The target is a universal stress protein from Streptosporangiaceae.

Target sequence: MHAAPCPVVVIGEHHHPRTAEIAVGVTGHPGQQPVLEFAFTEADLRASALRAVHAWTHPVSRAPGDMLPLVYDVEAVADEERRVLAEAVAGWREKFPDVAVRLLCAHANTTDTLIDASDRADLLVLGLRGRRLTGAIPGSVTHAVLHHARCPVAVIR

Starting minibinder: SPPIVIYRGKKYEAELTEPLKKKPKGTEYKAVARDPDDPNLRIELELRFYKSGNVAPLDAREVRR

This is the structural model for those sequences.
């Protein structure tokens, strides 16, 4: 019997003292529920805060027929991305009321933002369920983060 | 299946040794990852396993002999 894909855990020495904070990468896609469940469960079990991290660079169409403006208002897009992040975690905050949640919505590169967040976290939680659920090798963002993270990383399937 | 541990860019297969604690959401285990190319290197781990098959790293340290 061929084994199912094995969980991938990145272990390294902590590059910093324990902070009692877990970071989780949030994309805002509906497929991230298992990632958020894992992150909140771990934060609760560890009595740690949870930092929910969402990074964006510029607006993209989210539905067929959407028209992107010729010029976009950066603050309006930032506000919308903050709302996406807040909505993504809202139900989980209610389920885990003892977990202090800190939101980071950054107008920045995703890989760099996640690596920077790992500098202050005891664990970084990422999902593989982005746009593709294929192959044994994580996507390019996950792969880069796994090689440069400054704390242990859990990759959730 | 045993978890794949990536440590300093290299892949290892962890061997579970003994459960530490049983919790409602998962079981904590001690584990050891050994380097087949370096028999003096051992990575001692504490892991939490979830029913989903996901794994959380709790602690890790490198041991050399």
């Amino acid at each position: 019997m061929h084994a199912a894909p094995c969980p991938v855990v990145v272990i390294g020495e902590h590059h910093h003292p324990r902070t009692a904070e877990i970071a989780v990468g949030v994309t805002g896609h509906p497929g991230q529920q298992p990632v958020l469940e894992f992150a909140f469960t771990e934060a609760d079990l560890r009595a740690s805060a949870l930092r929910a991290v969402h990074a964006w660079t510029h607006p993209v169409s989210r539905a067929p027929g959407d028209m992107l403006p010729l010029v976009y208002d950066v603050e309006a897009v930032a506000d919308e991305e903050r709302r996406v992040l807040a909505e993504a975690v809202a139900g989980w905050r209610e389920k885990f009321p003892d977990v202090a949640v800190r939101l980071l919505c950054a107008h920045a590169n995703t890989t760099d933002t996640l690596i920077d967040a790992s500098d202050r976290a005891d664990l970084l939680v990422l999902g593989l369920r982005g746009r593709r659920l294929t192959g044994a090798i994580p996507g390019s963002v996950t792969h880069a983060v796994l090689h440069h993270a400054r704390c242990p990383v859990a990759v959730i399937r | 299946s045993p978890p794949i541990v990536i440590y300093r860019g290299k892949k290892y297969e962890a061997e579970l040794t003994e459960p530490l604690k049983k919790k409602p959401k998962g079981t904590e285990y001690k584990a050891v990852a050994r380097d087949p190319d370096d028999p003096n290197l051992r990575i001692e781990l504490e892991l939490r396993f979830y029913k989903s098959g996901n794994v959380a790293p709790l602690d890790a340290r490198e041991v050399r002999r």

Every structure and effect described here comes from a computational prediction, not a measurement.

Problem: The starting design is the first running best. How does K25M+L45A compare with it?

Solution: It gives a predicted loss. Binder loop residue 25 trades contact with target Thr41 for target Leu45. Shortening the binder's own Leu45 nearly removes its contact with target Ile11, which may explain part of the cost.

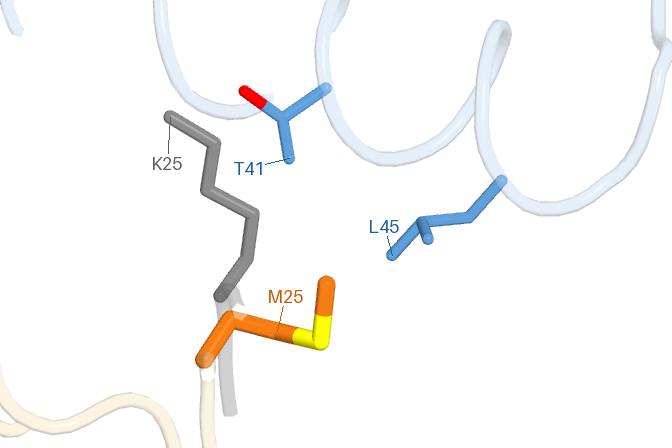
K25M with target Thr41 and Leu45; close-ups show old side chains in gray, new ones in orange and target residues in blue. Throughout, dashed lines are the polar contacts of just the one model drawn; only those that persist from model to model count as bonds in the text.

Problem: What does Y7K+R48F+L58T do?

Solution: The predicted loss is large, and the binder cannot be placed reliably. Its Tyr7 had rested on target Ile11 and Gly12, and its Arg48 had formed a salt bridge with target Glu42, which phenylalanine cannot make. Either substitution could matter, whereas binder Leu58 had only grazed the target.

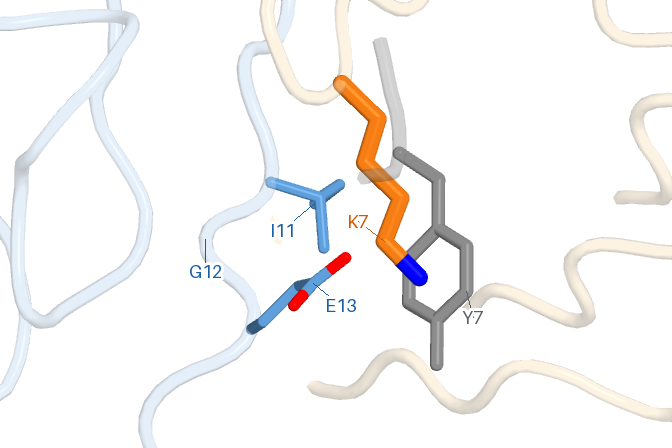
Y7K with target Ile11, Gly12 and Glu13.

Problem: How does I6V+L45Q+A56L fare?

Solution: It brings a large predicted loss, with no dependable binding arrangement. Binder Ala56 had sat against the target helix at Phe38 and Glu42, where leucine may be too bulky. The other substitutions might weaken hydrophobic contact with target Val8, Val10 and Ile11.

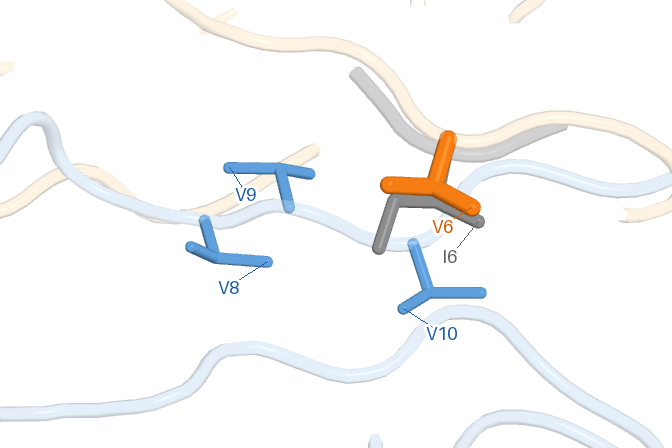
I6V overlaid on the earlier pose, with target Val8, Val9 and Val10.

Problem: What follows from P3E+V55Y+P57A?

Solution: A large predicted loss follows, leaving the binder's position uncertain. Its Val55 had touched target Pro7 and Val9, and its Pro57 had nestled among target Val9, Leu123 and Pro152. Enlarging one and shrinking the other plausibly spoils that fit; binder Pro3 was peripheral.

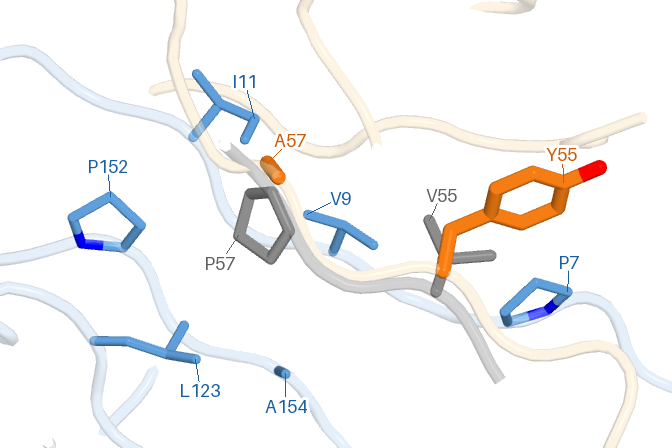
P57A+V55Y overlaid on the earlier pose, with target Pro7, Val9, Leu123 and Pro152.

Problem: This round tests S1G+P2S+F49V. What happens?

Solution: A predicted gain makes it the running best. The binder's first two residues only brush the target's N-terminal stretch, although binder Pro3 now settles against target Pro7. Binder position 49 has no lasting contact before or after, so the contacts explain little.

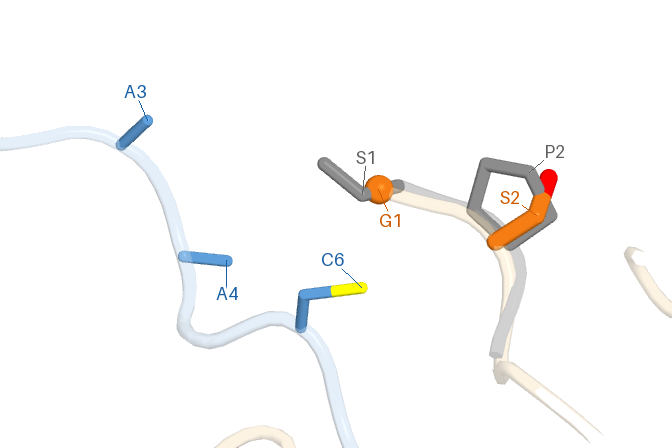
S1G+P2S with target Ala3, Ala4 and Cys6.

Problem: What is the effect of I6Y+A56S?

Solution: The pair yields a predicted gain and is carried forward. Binder Ser56 keeps alanine's contacts with target Phe38 and Glu42, and adds hydrogen bonds to Glu42 and Arg46. A small hydroxyl group seems well suited to this charged helix face. Binder Tyr6 preserves the backbone pairing with target Val9 and Ile11 while reaching Val8 as well as Val10. Neither substitution can be credited alone.

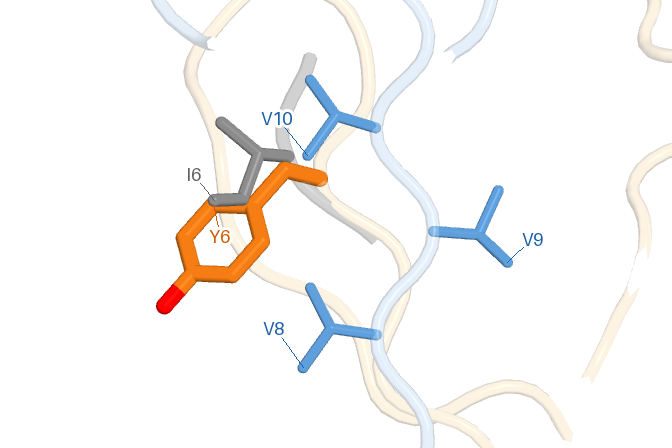
I6Y with target Val8, Val9 and Val10.

Problem: How does P3V+P57I compare with the running best?

Solution: It shows a predicted loss. Binder Ile57 keeps the backbone hydrogen bond to target Arg46 but exchanges target Val9 and Ile11 for Val8 and Ala154. Proline's compact ring may fit this patch better, though binder position 3 also loses its faint contact with target Pro7.

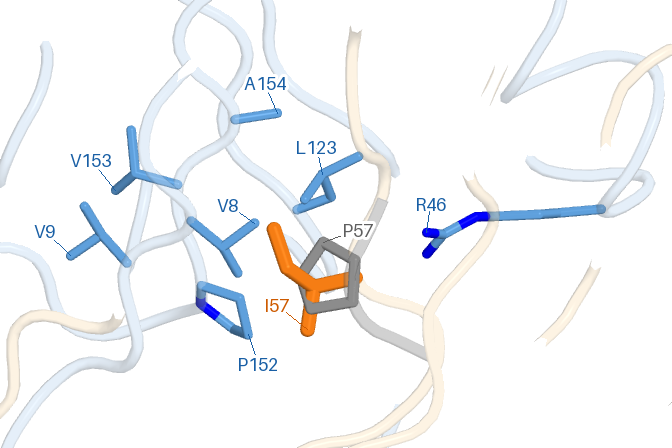
P57I with target Val8, Val9, Arg46, Leu123, Pro152 and Ala154.

Problem: What comes of I4V+L45F+R48I?

Solution: The result is a large predicted loss, without a trustworthy model of the complex. Isoleucine cannot replace binder Arg48's salt bridge to target Glu42. Changing binder Ile4, which paired with the target backbone, or enlarging binder Leu45 beside target Ile11 may also contribute.

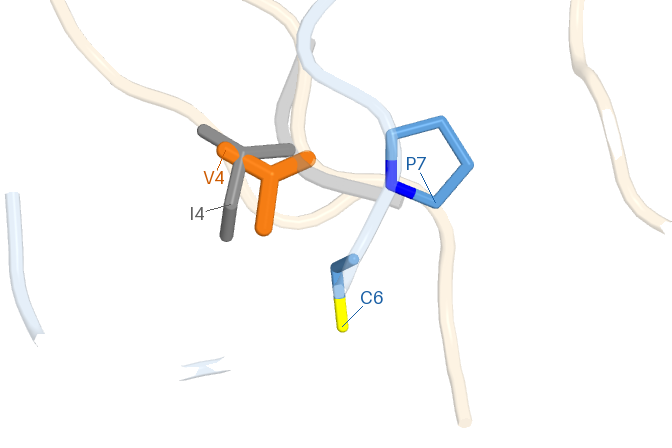
I4V with target Cys6 and Pro7.

Problem: How does the design respond to R48K+S56R?

Solution: It suffers a large predicted loss, and its placement becomes unreliable. Lysine retains the charge at binder position 48 but changes the hydrogen-bonding geometry. Arginine at binder position 56 may crowd the space serine occupied and repel target Arg46.

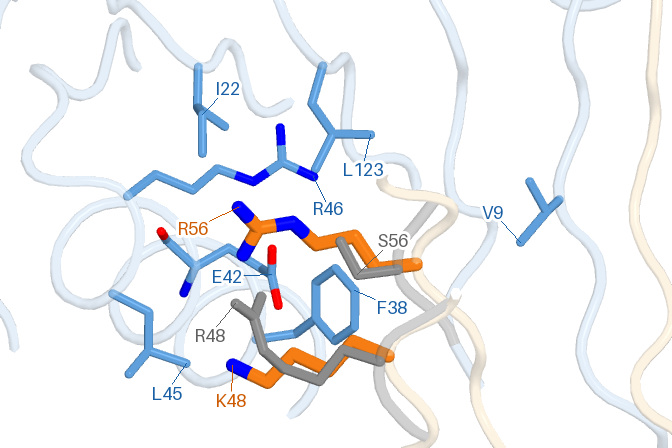
S56R+R48K overlaid on the earlier pose, with target Phe38, Glu42, Leu45 and Arg46.

Problem: What does G1S+S2P+G26F+S52N produce?

Solution: It produces a predicted gain, and all four substitutions enter the running best, restoring the original N-terminus. Binder Phe26, on the third strand, lies against Leu45 of the target helix, where glycine had no stable contact. This hydrophobic contact is a plausible but unisolated cause; the other three residues do not consistently touch the target.

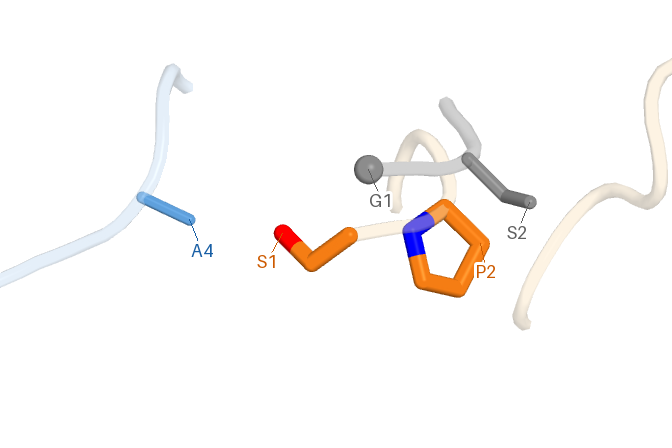
G1S+S2P with target Ala4.

Problem: Where does R8L+L47R lead?

Solution: It leads to a large predicted loss and an uncertain binding arrangement. Binder Arg8, in a loop, had only skimmed target Gly12 and Glu13, and binder Leu47 had no persistent target partner. The contacts do not explain this result.

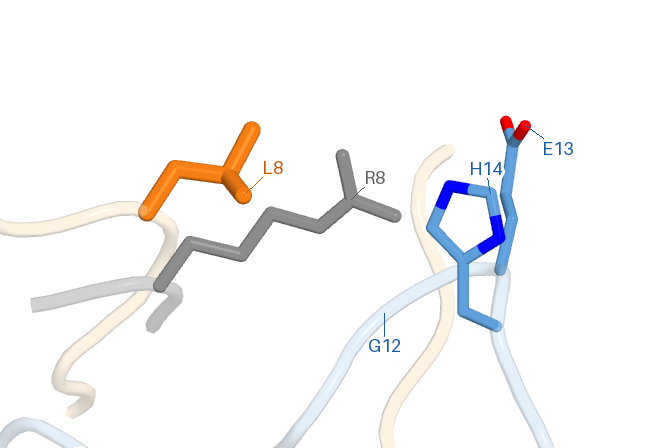
R8L overlaid on the earlier pose, with target Gly12, Glu13 and His14.

Problem: This round combines Y6K+R8M+R48V+Y50F. What is the outcome?

Solution: A large loss is predicted, with no reliable placement. Target Glu42 had received a salt bridge from binder Arg48 and a hydrogen bond from binder Tyr50, and neither replacement side chain can supply these. Removing binder Tyr6's ring from target Pro7 may add to the cost.

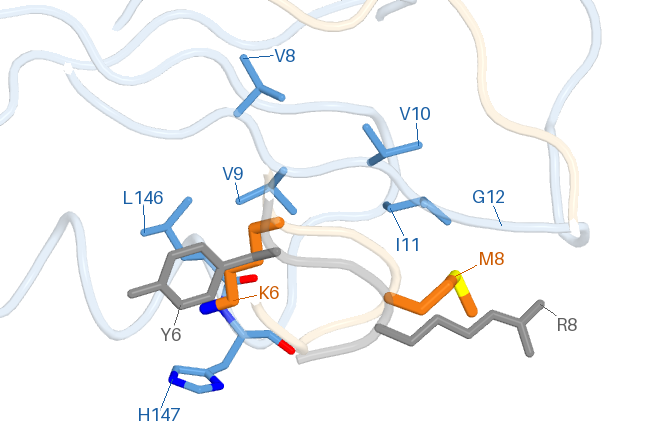
Y6K+R8M overlaid on the earlier pose, with target Val8 through Gly12, Leu146 and His147.

Problem: How does V49L+D59Y perform?

Solution: The prediction is essentially unchanged, and the running best stays. Both binder strand positions lack sustained target contact before and after, consistent with their tolerating these substitutions.

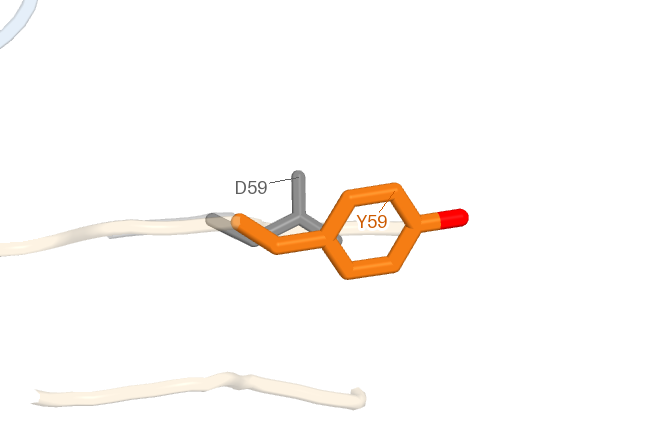
D59Y, with no target residue near enough to draw.

Problem: What results from Y6T+S56T+A60P+E62D?

Solution: This set causes a large predicted loss. Binder Thr56 keeps the hydrogen bond to target Arg46 but lacks serine's bond to Glu42, a possible cause. New contacts fail to compensate: binder Thr6 pairs with the backbone of target Val9 and Ile11, and binder Pro60 meets target Pro152. Binder position 62 remains unengaged.

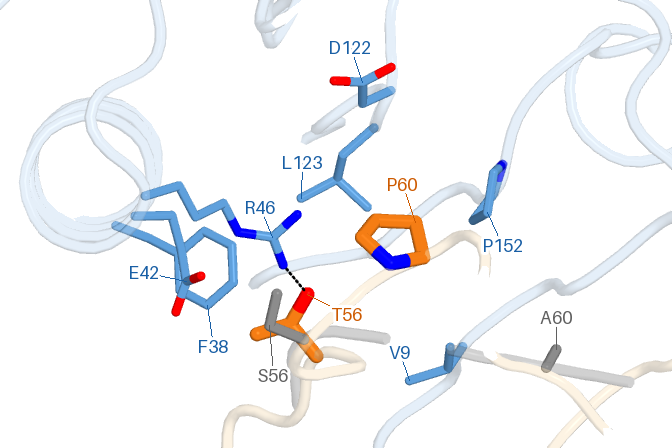
S56T+A60P with target Phe38, Glu42, Arg46 and Pro152.

Problem: How does N40D+D59Y turn out?

Solution: Predicted binding holds about level, so neither substitution is kept. Neither binder position engages the target steadily, and binder Pro57 loses contact with target Pro152 at no evident cost.

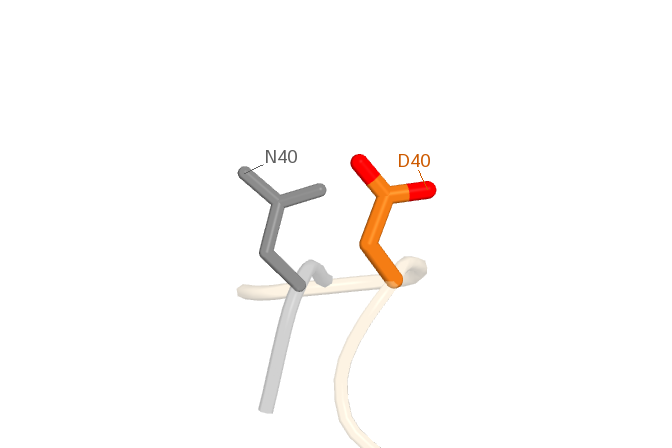
N40D, with no target residue near enough to draw.

Problem: What happens with I4F+Y6W+Y7T+P57L?

Solution: There is a large predicted loss, and the binder shifts. Its Phe4 loses the backbone bond to target Val8, its Thr7 gives up target Ile11, and its Leu57 no longer rests on target Leu123. The bulkier residues may push the paired strands out of alignment.

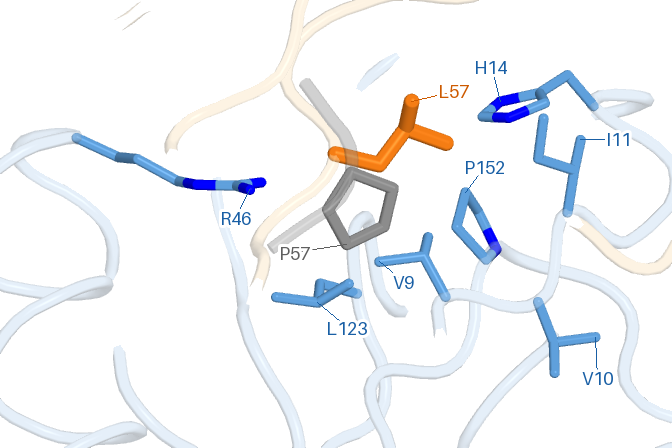
P57L with target Val9, Ile11, Arg46, Leu123 and Pro152.

Problem: What does Y6F+Y7L do?

Solution: It makes little predicted difference and is not adopted. Binder Phe6 pairs with the backbone of target Val9 and Ile11 and touches Val10, while binder Leu7 reaches target Ile11 less well than tyrosine did. These effects may offset each other, and neither tyrosine hydroxyl appears essential.

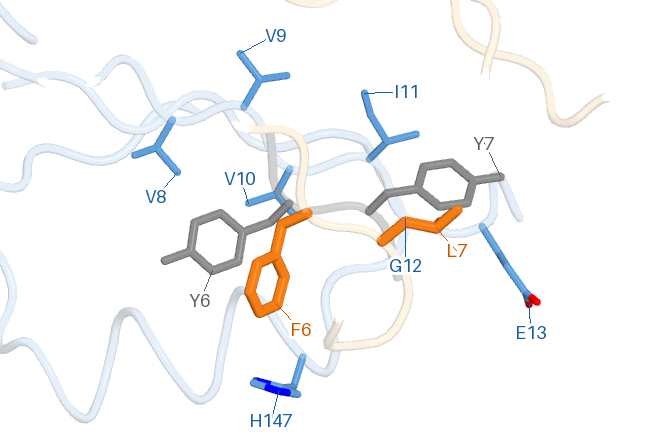
Y6F+Y7L with target Val8 through Glu13 and His147.

The overall best design carries I6Y+G26F+F49V+S52N+A56S. It shows a large predicted gain over the start and has a confidently modelled interface.

Final sequence: SPPIVYYRGKKYEAELTEPLKKKPKFTEYKAVARDPDDPNLRIELELRVYKNGNVSPLDAREVRR

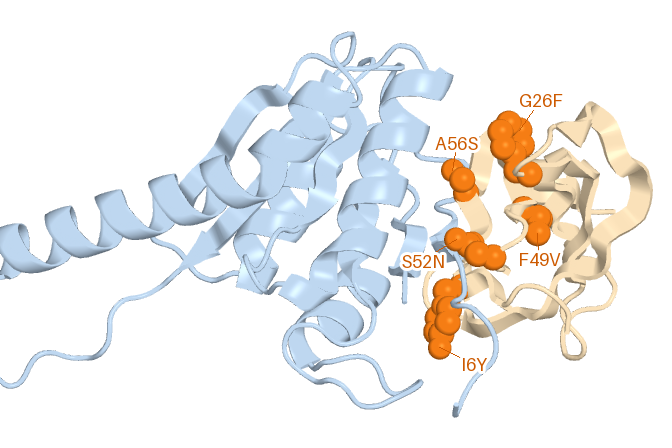
The final complex, with the target in pale blue, the binder in pale orange and side chains that differ from the start as orange spheres.

The predictions favor a binder that engages both the target's strand around Val8 and its helix face from Phe38 to Arg46. Along the strand, binder Ile4 supplies backbone pairing, while Tyr6 and Tyr7 cover target Pro7 and Ile11; phenylalanine and leucine are tolerated together in place of these tyrosines.

At the helix, they favor binder Arg48, Tyr50 and a small, polar Ser56 around target Glu42, with Ser56 also bonding to target Arg46. Binder Phe26 offers a hydrophobic ring to target Leu45. Nearby, binder Asn54 meets target Phe38 and Ile156, binder Val55 meets target Val8, and the binder's compact Pro57 fits against target Leu123 and Pro152.

The predictions disfavor replacing binder Arg48 or Pro57, or putting anything larger than serine at position 56. Every such variant shows a predicted loss, though always alongside other substitutions, so these cautions remain inferences.